# A helical minibinder against a Cupriavidus DUF6883 domain

The binder covered a mixed surface on a DUF6883 domain-containing protein from Cupriavidus: a stretch of β-sheet with exposed hydrophobic side chains, bordered by lysine-bearing helices and loops carrying glutamines and tyrosines. All structures and binding outcomes here were computational predictions, and none was measured.

Target sequence: MTLGGDKSSSVGFDTSNLESKLSGYLLVAAHPQNQTKANWFSQALGFDRSNWRDLASQLRFDPATAVATKTTQYGQTYEQVIPITGANGKTINTTFVFMKDNSGTVRFVTGIPTKK

Starting binder sequence: DIFDYLEKSLDNLYKTAKEYRKYGKDKDALNLIRDFRKLLNKSVRLVFKGPNASEMVLWEIATRFDILKETFEIAKEEILKNQ

Here is the predicted structure of the unmutated complex.
Amino acid sequence: MTLGGDKSSSVGFDTSNLESKLSGYLLVAAHPQNQTKANWFSQALGFDRSNWRDLASQLRFDPATAVATKTTQYGQTYEQVIPITGANGKTINTTFVFMKDNSGTVRFVTGIPTKK
Amino acid sequence: DIFDYLEKSLDNLYKTAKEYRKYGKDKDALNLIRDFRKLLNKSVRLVFKGPNASEMVLWEIATRFDILKETFEIAKEEILKNQ
Repeated sequence: MTLGGDKSSSVGFDTSNLESKLSGYLLVAAHPQNQTKANWFSQALGFDRSNWRDLASQLRFDPATAVATKTTQYGQTYEQVIPITGANGKTINTTFVFMKDNSGTVRFVTGIPTKK
Repeated sequence: DIFDYLEKSLDNLYKTAKEYRKYGKDKDALNLIRDFRKLLNKSVRLVFKGPNASEMVLWEIATRFDILKETFEIAKEEILKNQ
């Protein structure tokens, strides 16, 4: 059973990296580079590595509303604001970073906490 | 501890720059070092303003590294594809 395919309304969004990016990095409070972000996702939205699929199912890339931020010779970085409903029932507009490579494939990069 | 985080961020910066140079991207490595050192210098000054300022700076540093790492993965794929 594939979970990422259900949210394929995003054009060109390759979801194959979501498990590793979410359960292996973004939502891992013990990770030395990501501890403060992971703490925010846990405290603000109730996400951790055990329920990463609940966050993953809400991630989408919509080229009509995504904001291009940085262009490099390797592709284009975008920010997408998504109303995320947390495991705690709160909904917070949360910014996520995607990168479109020169072939048009879009990958999830990371999430950006908001100020409390 | 924020100083420990900044020290580890510097280590990751130099490791990433080394990978860029390993794949012949010396100019990209130099630009990456310069841009990130400016952010880290700003971060040192903000550490002492309080926990909210420090936290937002840490989020920015982590975000910049996440983008940098993904940019490098794409660059590596393109180099390998052209071989």

The 83-residue binder laid its third helix across this surface, while its first and second helices reached the loops around the target's Gln33 and Tyr74. Each trial altered the current lead, initially the starting binder.

## The third helix and the face of the target

The first trial changed leucine 58 to lysine and performed on a par with the start in silico. This third-helix leucine had only grazed the target's Thr36. Lysine rested against it more fully, without apparent benefit, and was not kept.

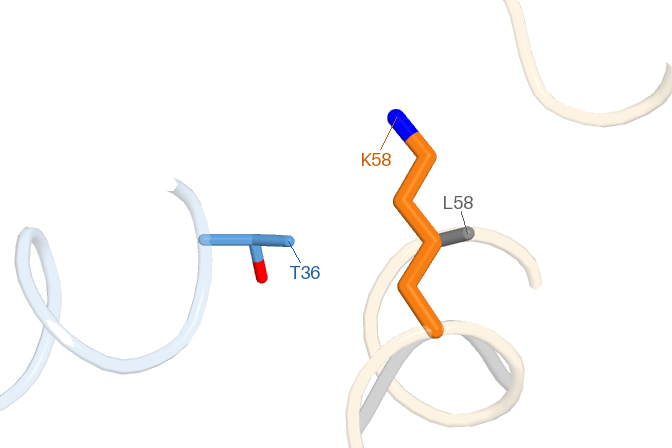
Leucine 58 to lysine beside the target's Thr36, with the old side chain gray, the new one orange and target residues blue. The close-ups each come from a single predicted structure, whose polar contacts are dashed; the text goes by what most predictions agree on, which may be fewer bonds.

Changing glutamate 55 to arginine and glutamate 70 to glutamine, both in the third helix, left expected affinity about the same. Arg55 brushed the target's Thr36, where glutamate had made no lasting contact. Gln70 gave up salt bridges to the target's Lys21 and Arg107, but hydrogen-bonded to Lys21 and the Phe108 backbone and still lay against Met99 and Val109. Those bonds may have compensated for the lost charge. Neither change was retained.

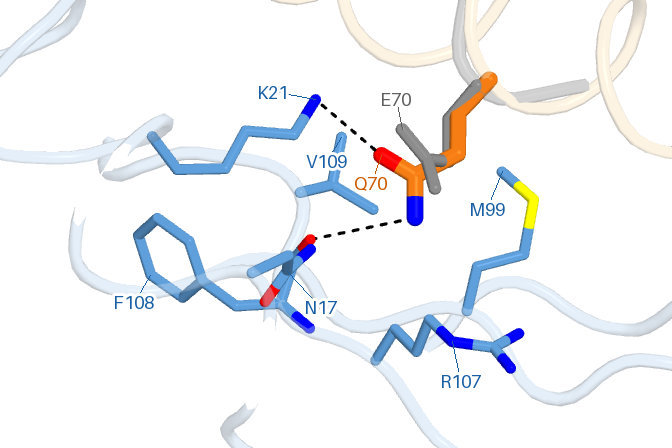
Glutamate 70 to glutamine among the target's Lys21, Met99, Arg107, Phe108 and Val109.

With leucine 58 changed to tyrosine, the binder was about as likely to bind, by the model. Like lysine, tyrosine made fuller contact with the target's Thr36, suggesting that extra bulk here added little. Leucine stayed.

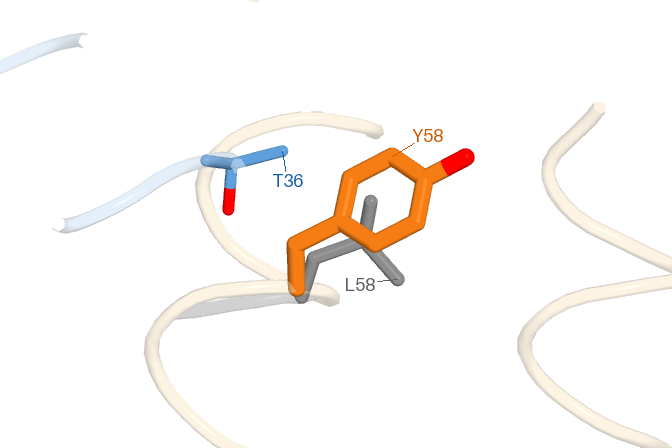
Leucine 58 to tyrosine next to the target's Thr36.

## The second helix and the flanking loops

Valine 44 to glutamate outperformed the start in silico by a wide margin and became the current lead. Neither side chain at this second-helix position held any contact with the target. Elsewhere, the binder's Ile2 settled against the target's Gln33, Asp28 against Gln73, and Lys25 gained a backbone hydrogen bond to Tyr74. An indirect effect on the binder's shape or seating was plausible, but the contacts did not reveal a cause.

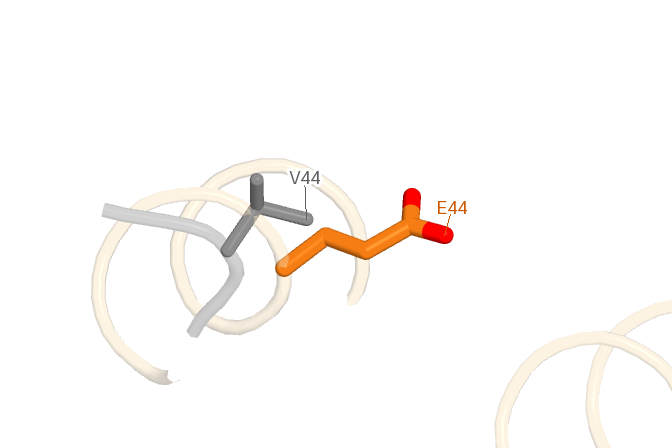
Valine 44 to glutamate, with no target residue close enough to draw.

Threonine 71 to glutamate was expected to reduce affinity sharply and was discarded. From the third helix, threonine had leaned on the target's Tyr74; glutamate instead formed a salt bridge with Lys70 and touched Met99. The loop contacts gained in the previous trial disappeared. A carboxylate is costly to strip of water, which may have made it a poor fit beside methionine and tyrosine despite the ion pair.

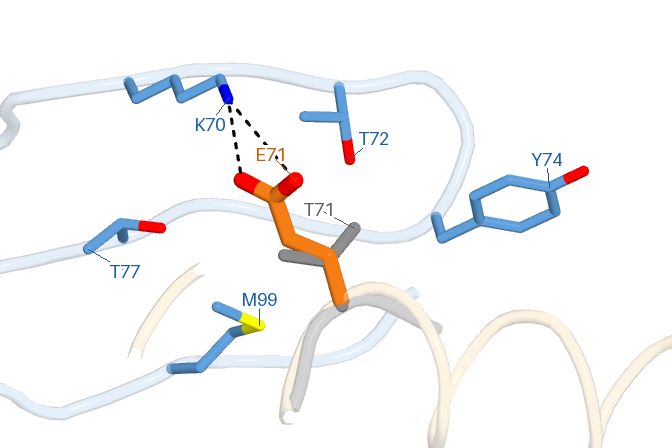
Threonine 71 to glutamate near the target's Lys70, Tyr74 and Met99.

Aspartate 28 to glutamate, together with leucine 58 to valine, badly underperformed the current lead in silico, and both were dropped. Asp28, in the second helix, had nestled against the target's Thr72, Gln73 and Tyr74 and hydrogen-bonded to the Gln73 backbone. The longer glutamate kept only a hydrogen bond to Gln73, while valine lost touch with Thr36. Either change could have been responsible.

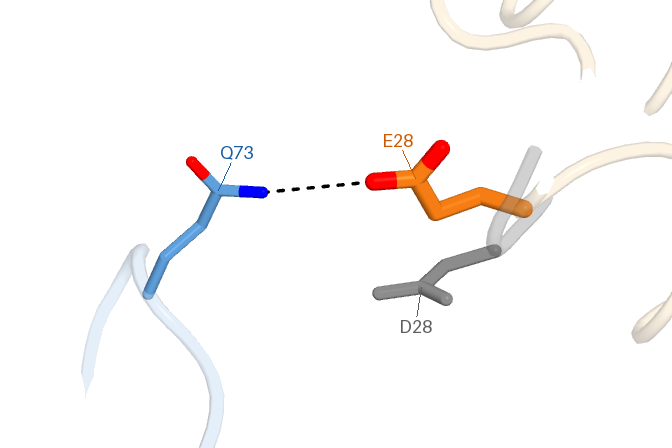
Aspartate 28 to glutamate near the target's Gln73, with the old binder laid onto the new pose.

Changing lysine 25 to leucine and alanine 62 to serine made the binder more likely to bind, by the model, and the pair joined Glu44 in the current lead. In the loop before the second helix, Leu25 only skimmed the target's Tyr74, which lysine had both packed against and bonded to through the backbone. In the third helix, Ser62 traded alanine's contact with the target's Lys37 for hydrogen bonds to Gln33 and Asn34. The binder's Tyr5 also gained a bond to the target's His31. A small hydroxyl suits such amide neighbours, although serine was never tested alone.

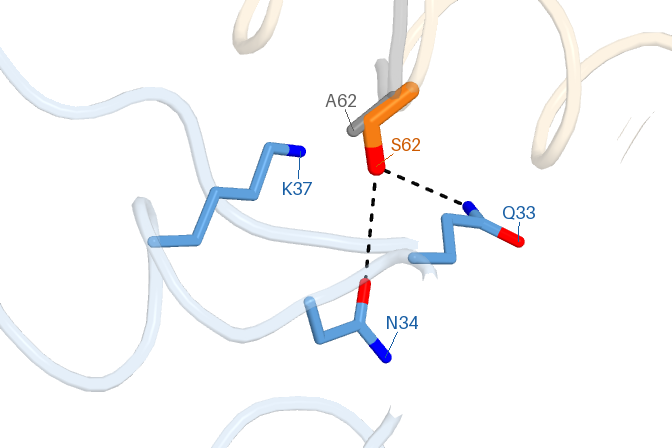
Alanine 62 to serine beside the target's Gln33, Asn34 and Lys37.

## The turn into the third helix

Proline 51 to leucine matched the current lead in silico and was not adopted. At the start of the third helix, neither residue engaged the target, and the proline's rigidity appeared dispensable.

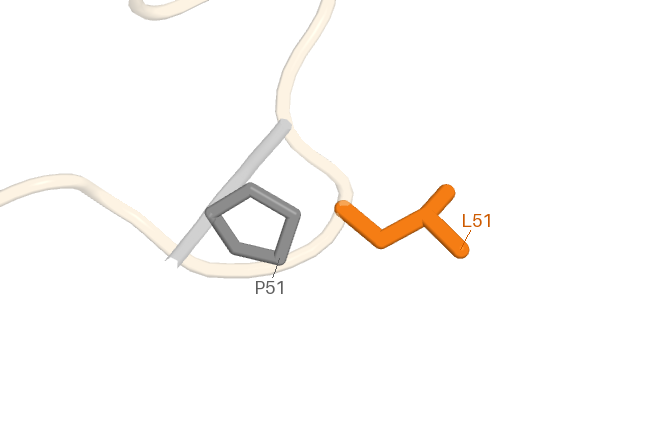
Proline 51 to leucine, with no target residue near enough to show.

Glycine 50 to asparagine was expected to reduce affinity, so glycine remained. Neither residue at this loop position contacted the target, yet the binder's Ile2 and Tyr5 lost contacts with the target's Gln33 and His31, while its Tyr23 reached Gln73 and Tyr74. Glycine's backbone freedom may have helped position the helices, though the contacts did not establish this.

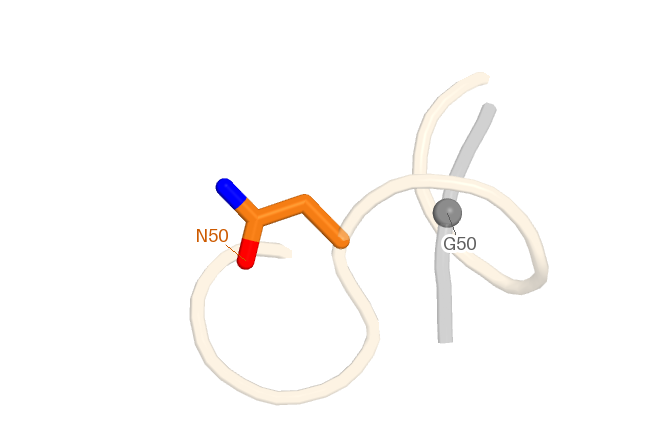
Glycine 50 to asparagine, with the old binder laid onto the new pose and no target residue in range.

## The far end of the third helix

Glutamate 77 to arginine made no appreciable difference to expected affinity and was set aside. Glutamate had paired with the target's Arg107 while sitting near the like-charged Asp101. Arginine escaped that repulsion but faced Arg107 instead, so neither charge seemed an ideal fit.

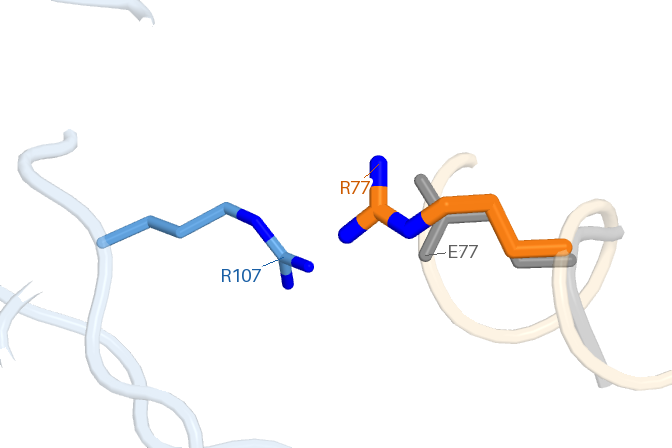
Glutamate 77 to arginine beside the target's Arg107.

Alanine 75 to valine underperformed in silico and was not carried forward. Both residues lay against the target's Tyr74, but with valine the binder's Glu78 lost its hydrogen bond to the target's Asn102, and other loop contacts rearranged. Valine is bulkier and less comfortable in a helix, and either property could have disturbed the fit.

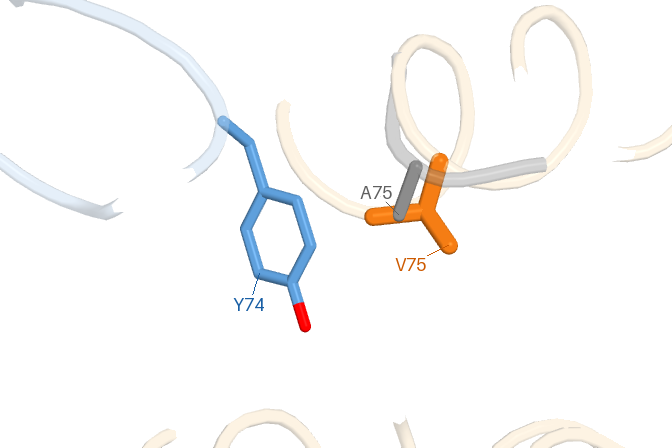
Alanine 75 to valine against the target's Tyr74.

After glutamate 78 was changed to phenylalanine, the binder was less likely to bind, by the model. The hydrogen bond to the target's Asn102 vanished and the ring found no stable partner, suggesting that this edge suited a polar group. Glutamate was retained.

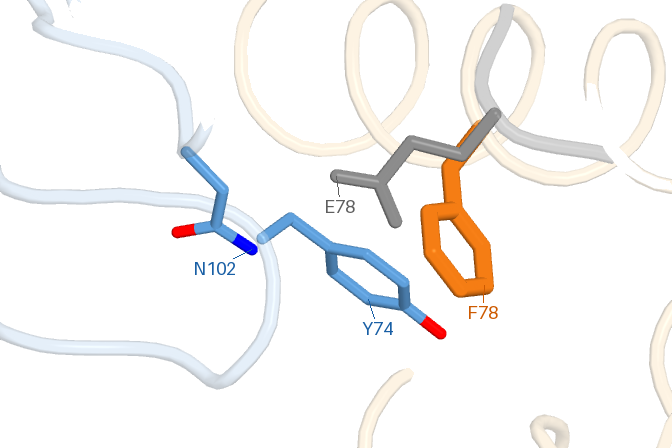
Glutamate 78 to phenylalanine near the target's Tyr74 and Asn102.

## The polar centre and the neighbouring tyrosine loop

Leucine 58 to glycine, combined with lysine 69 to threonine, was expected to reduce affinity greatly, and neither was kept. Glycine lost a slight contact with the target's Thr36, and the shorter threonine lost lysine's hydrogen bond to Tyr25. The binder's Ser62 also stopped bonding to the target's Gln33. Both substitutions tend to destabilize a helix, and their effects could not be separated.

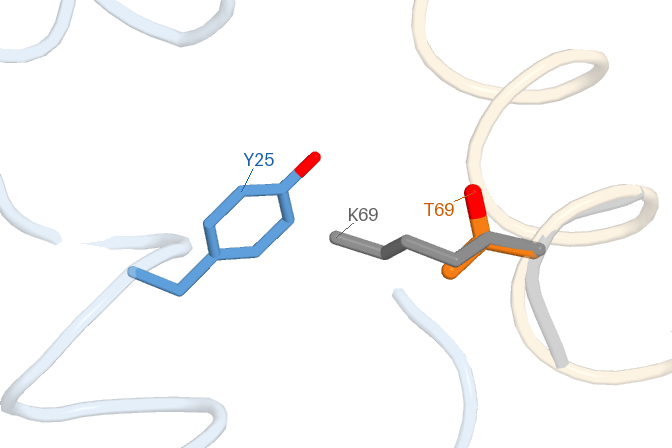
Lysine 69 to threonine near the target's Tyr25.

Leucine 32 to alanine left the binder roughly as likely to bind, by the model, and the current lead stood. This second-helix leucine had touched the target's Thr72, a contact that alanine lost at little apparent cost. The bond from the binder's Tyr5 to the target's His31 also went, so it seemed inessential.

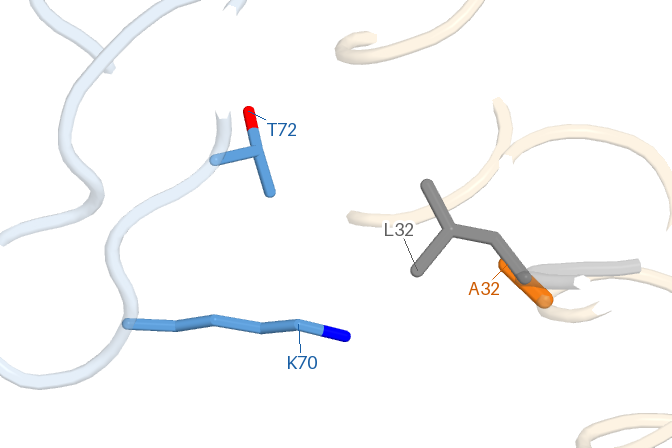
Leucine 32 to alanine near the target's Lys70 and Thr72.

In silico, aspartate 66 to methionine underperformed heavily and was discarded. Midway along the third helix, aspartate had hydrogen-bonded to the target's Tyr25, Gln33 and Thr110. Methionine lay against Lys21, Tyr25 and Thr110 but made none of those bonds, and the binder's Ser62 lost a bond to the target's Gln33. Hydrophobic contact apparently could not replace a carboxylate among these donors.

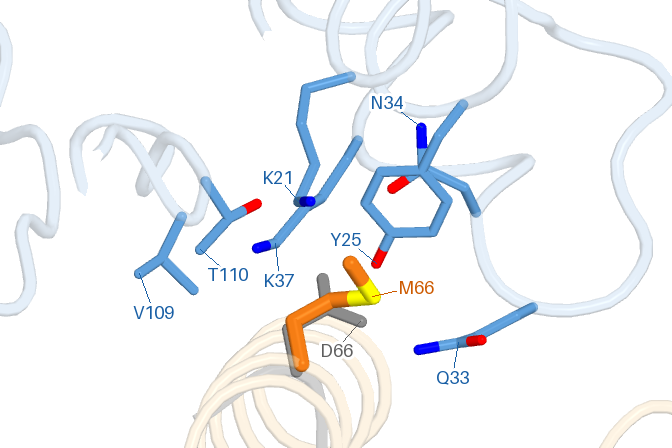
Aspartate 66 to methionine among the target's Lys21, Tyr25, Gln33 and Thr110.

Alanine 29 to glutamate performed level with the current lead in silico and was not taken up. From the second helix, glutamate pressed more fully on the target's Tyr74 than alanine had, but the binder's Thr71 lost contact with that residue, perhaps cancelling any gain.

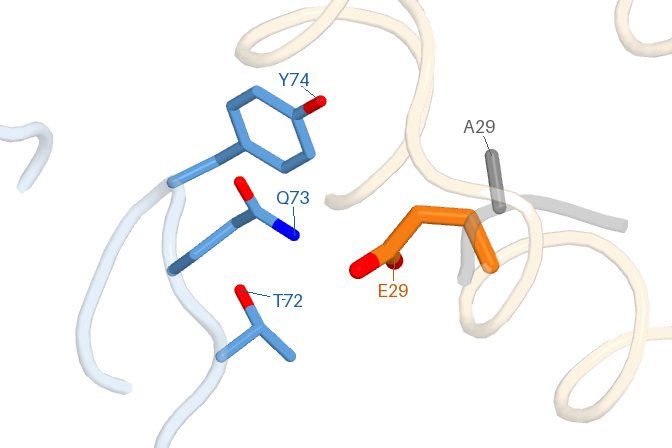
Alanine 29 to glutamate beside the target's Thr72, Gln73 and Tyr74.

## What the predictions favored

The best design carried valine 44 to glutamate, lysine 25 to leucine and alanine 62 to serine. It far outperformed the start in silico, and its interface was predicted with confidence.

Final binder sequence: DIFDYLEKSLDNLYKTAKEYRKYGLDKDALNLIRDFRKLLNKSERLVFKGPNASEMVLWEISTRFDILKETFEIAKEEILKNQ

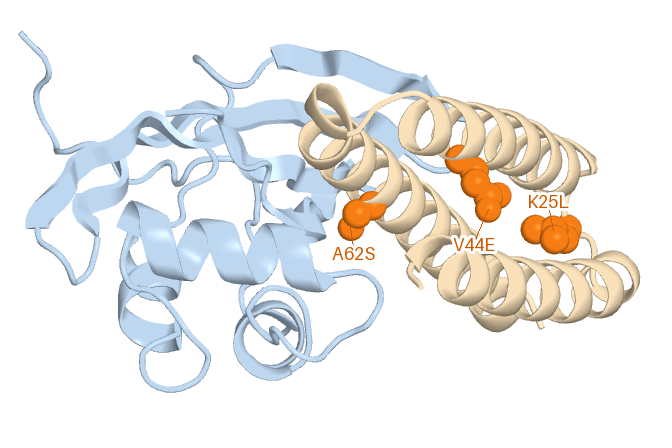
The final complex, with the target pale blue, the binder pale orange and the side chains that differ from the start as orange spheres.

The predictions favored a third helix with a polar centre between hydrophobic contacts. The binder's Trp59 lay against the target's Lys37, Trp40 and Pro113, Ile67 against Val97, and Ile74 against Tyr74 and Met99, although these binder positions were never varied. Between them, the clearest preference was for aspartate over methionine at binder position 66, supported by hydrogen bonds from Ser62, Thr63 and Lys69.

Facing the target's Tyr74, the model preferred small, uncharged side chains at binder positions 71 and 75, with the polar Glu78 reaching the target's Asn102. Away from the interface, it favored glutamate at 44, the source of the largest predicted gain, and glycine at 50. Binder positions 32, 51 and 77 tolerated the replacements tried, and 58 accepted long side chains. The changes to avoid were charge at 71, branching at 75, hydrophobic replacements at 66 or 78 and, less certainly, a longer side chain at 28 or shorter ones at 58 and 69.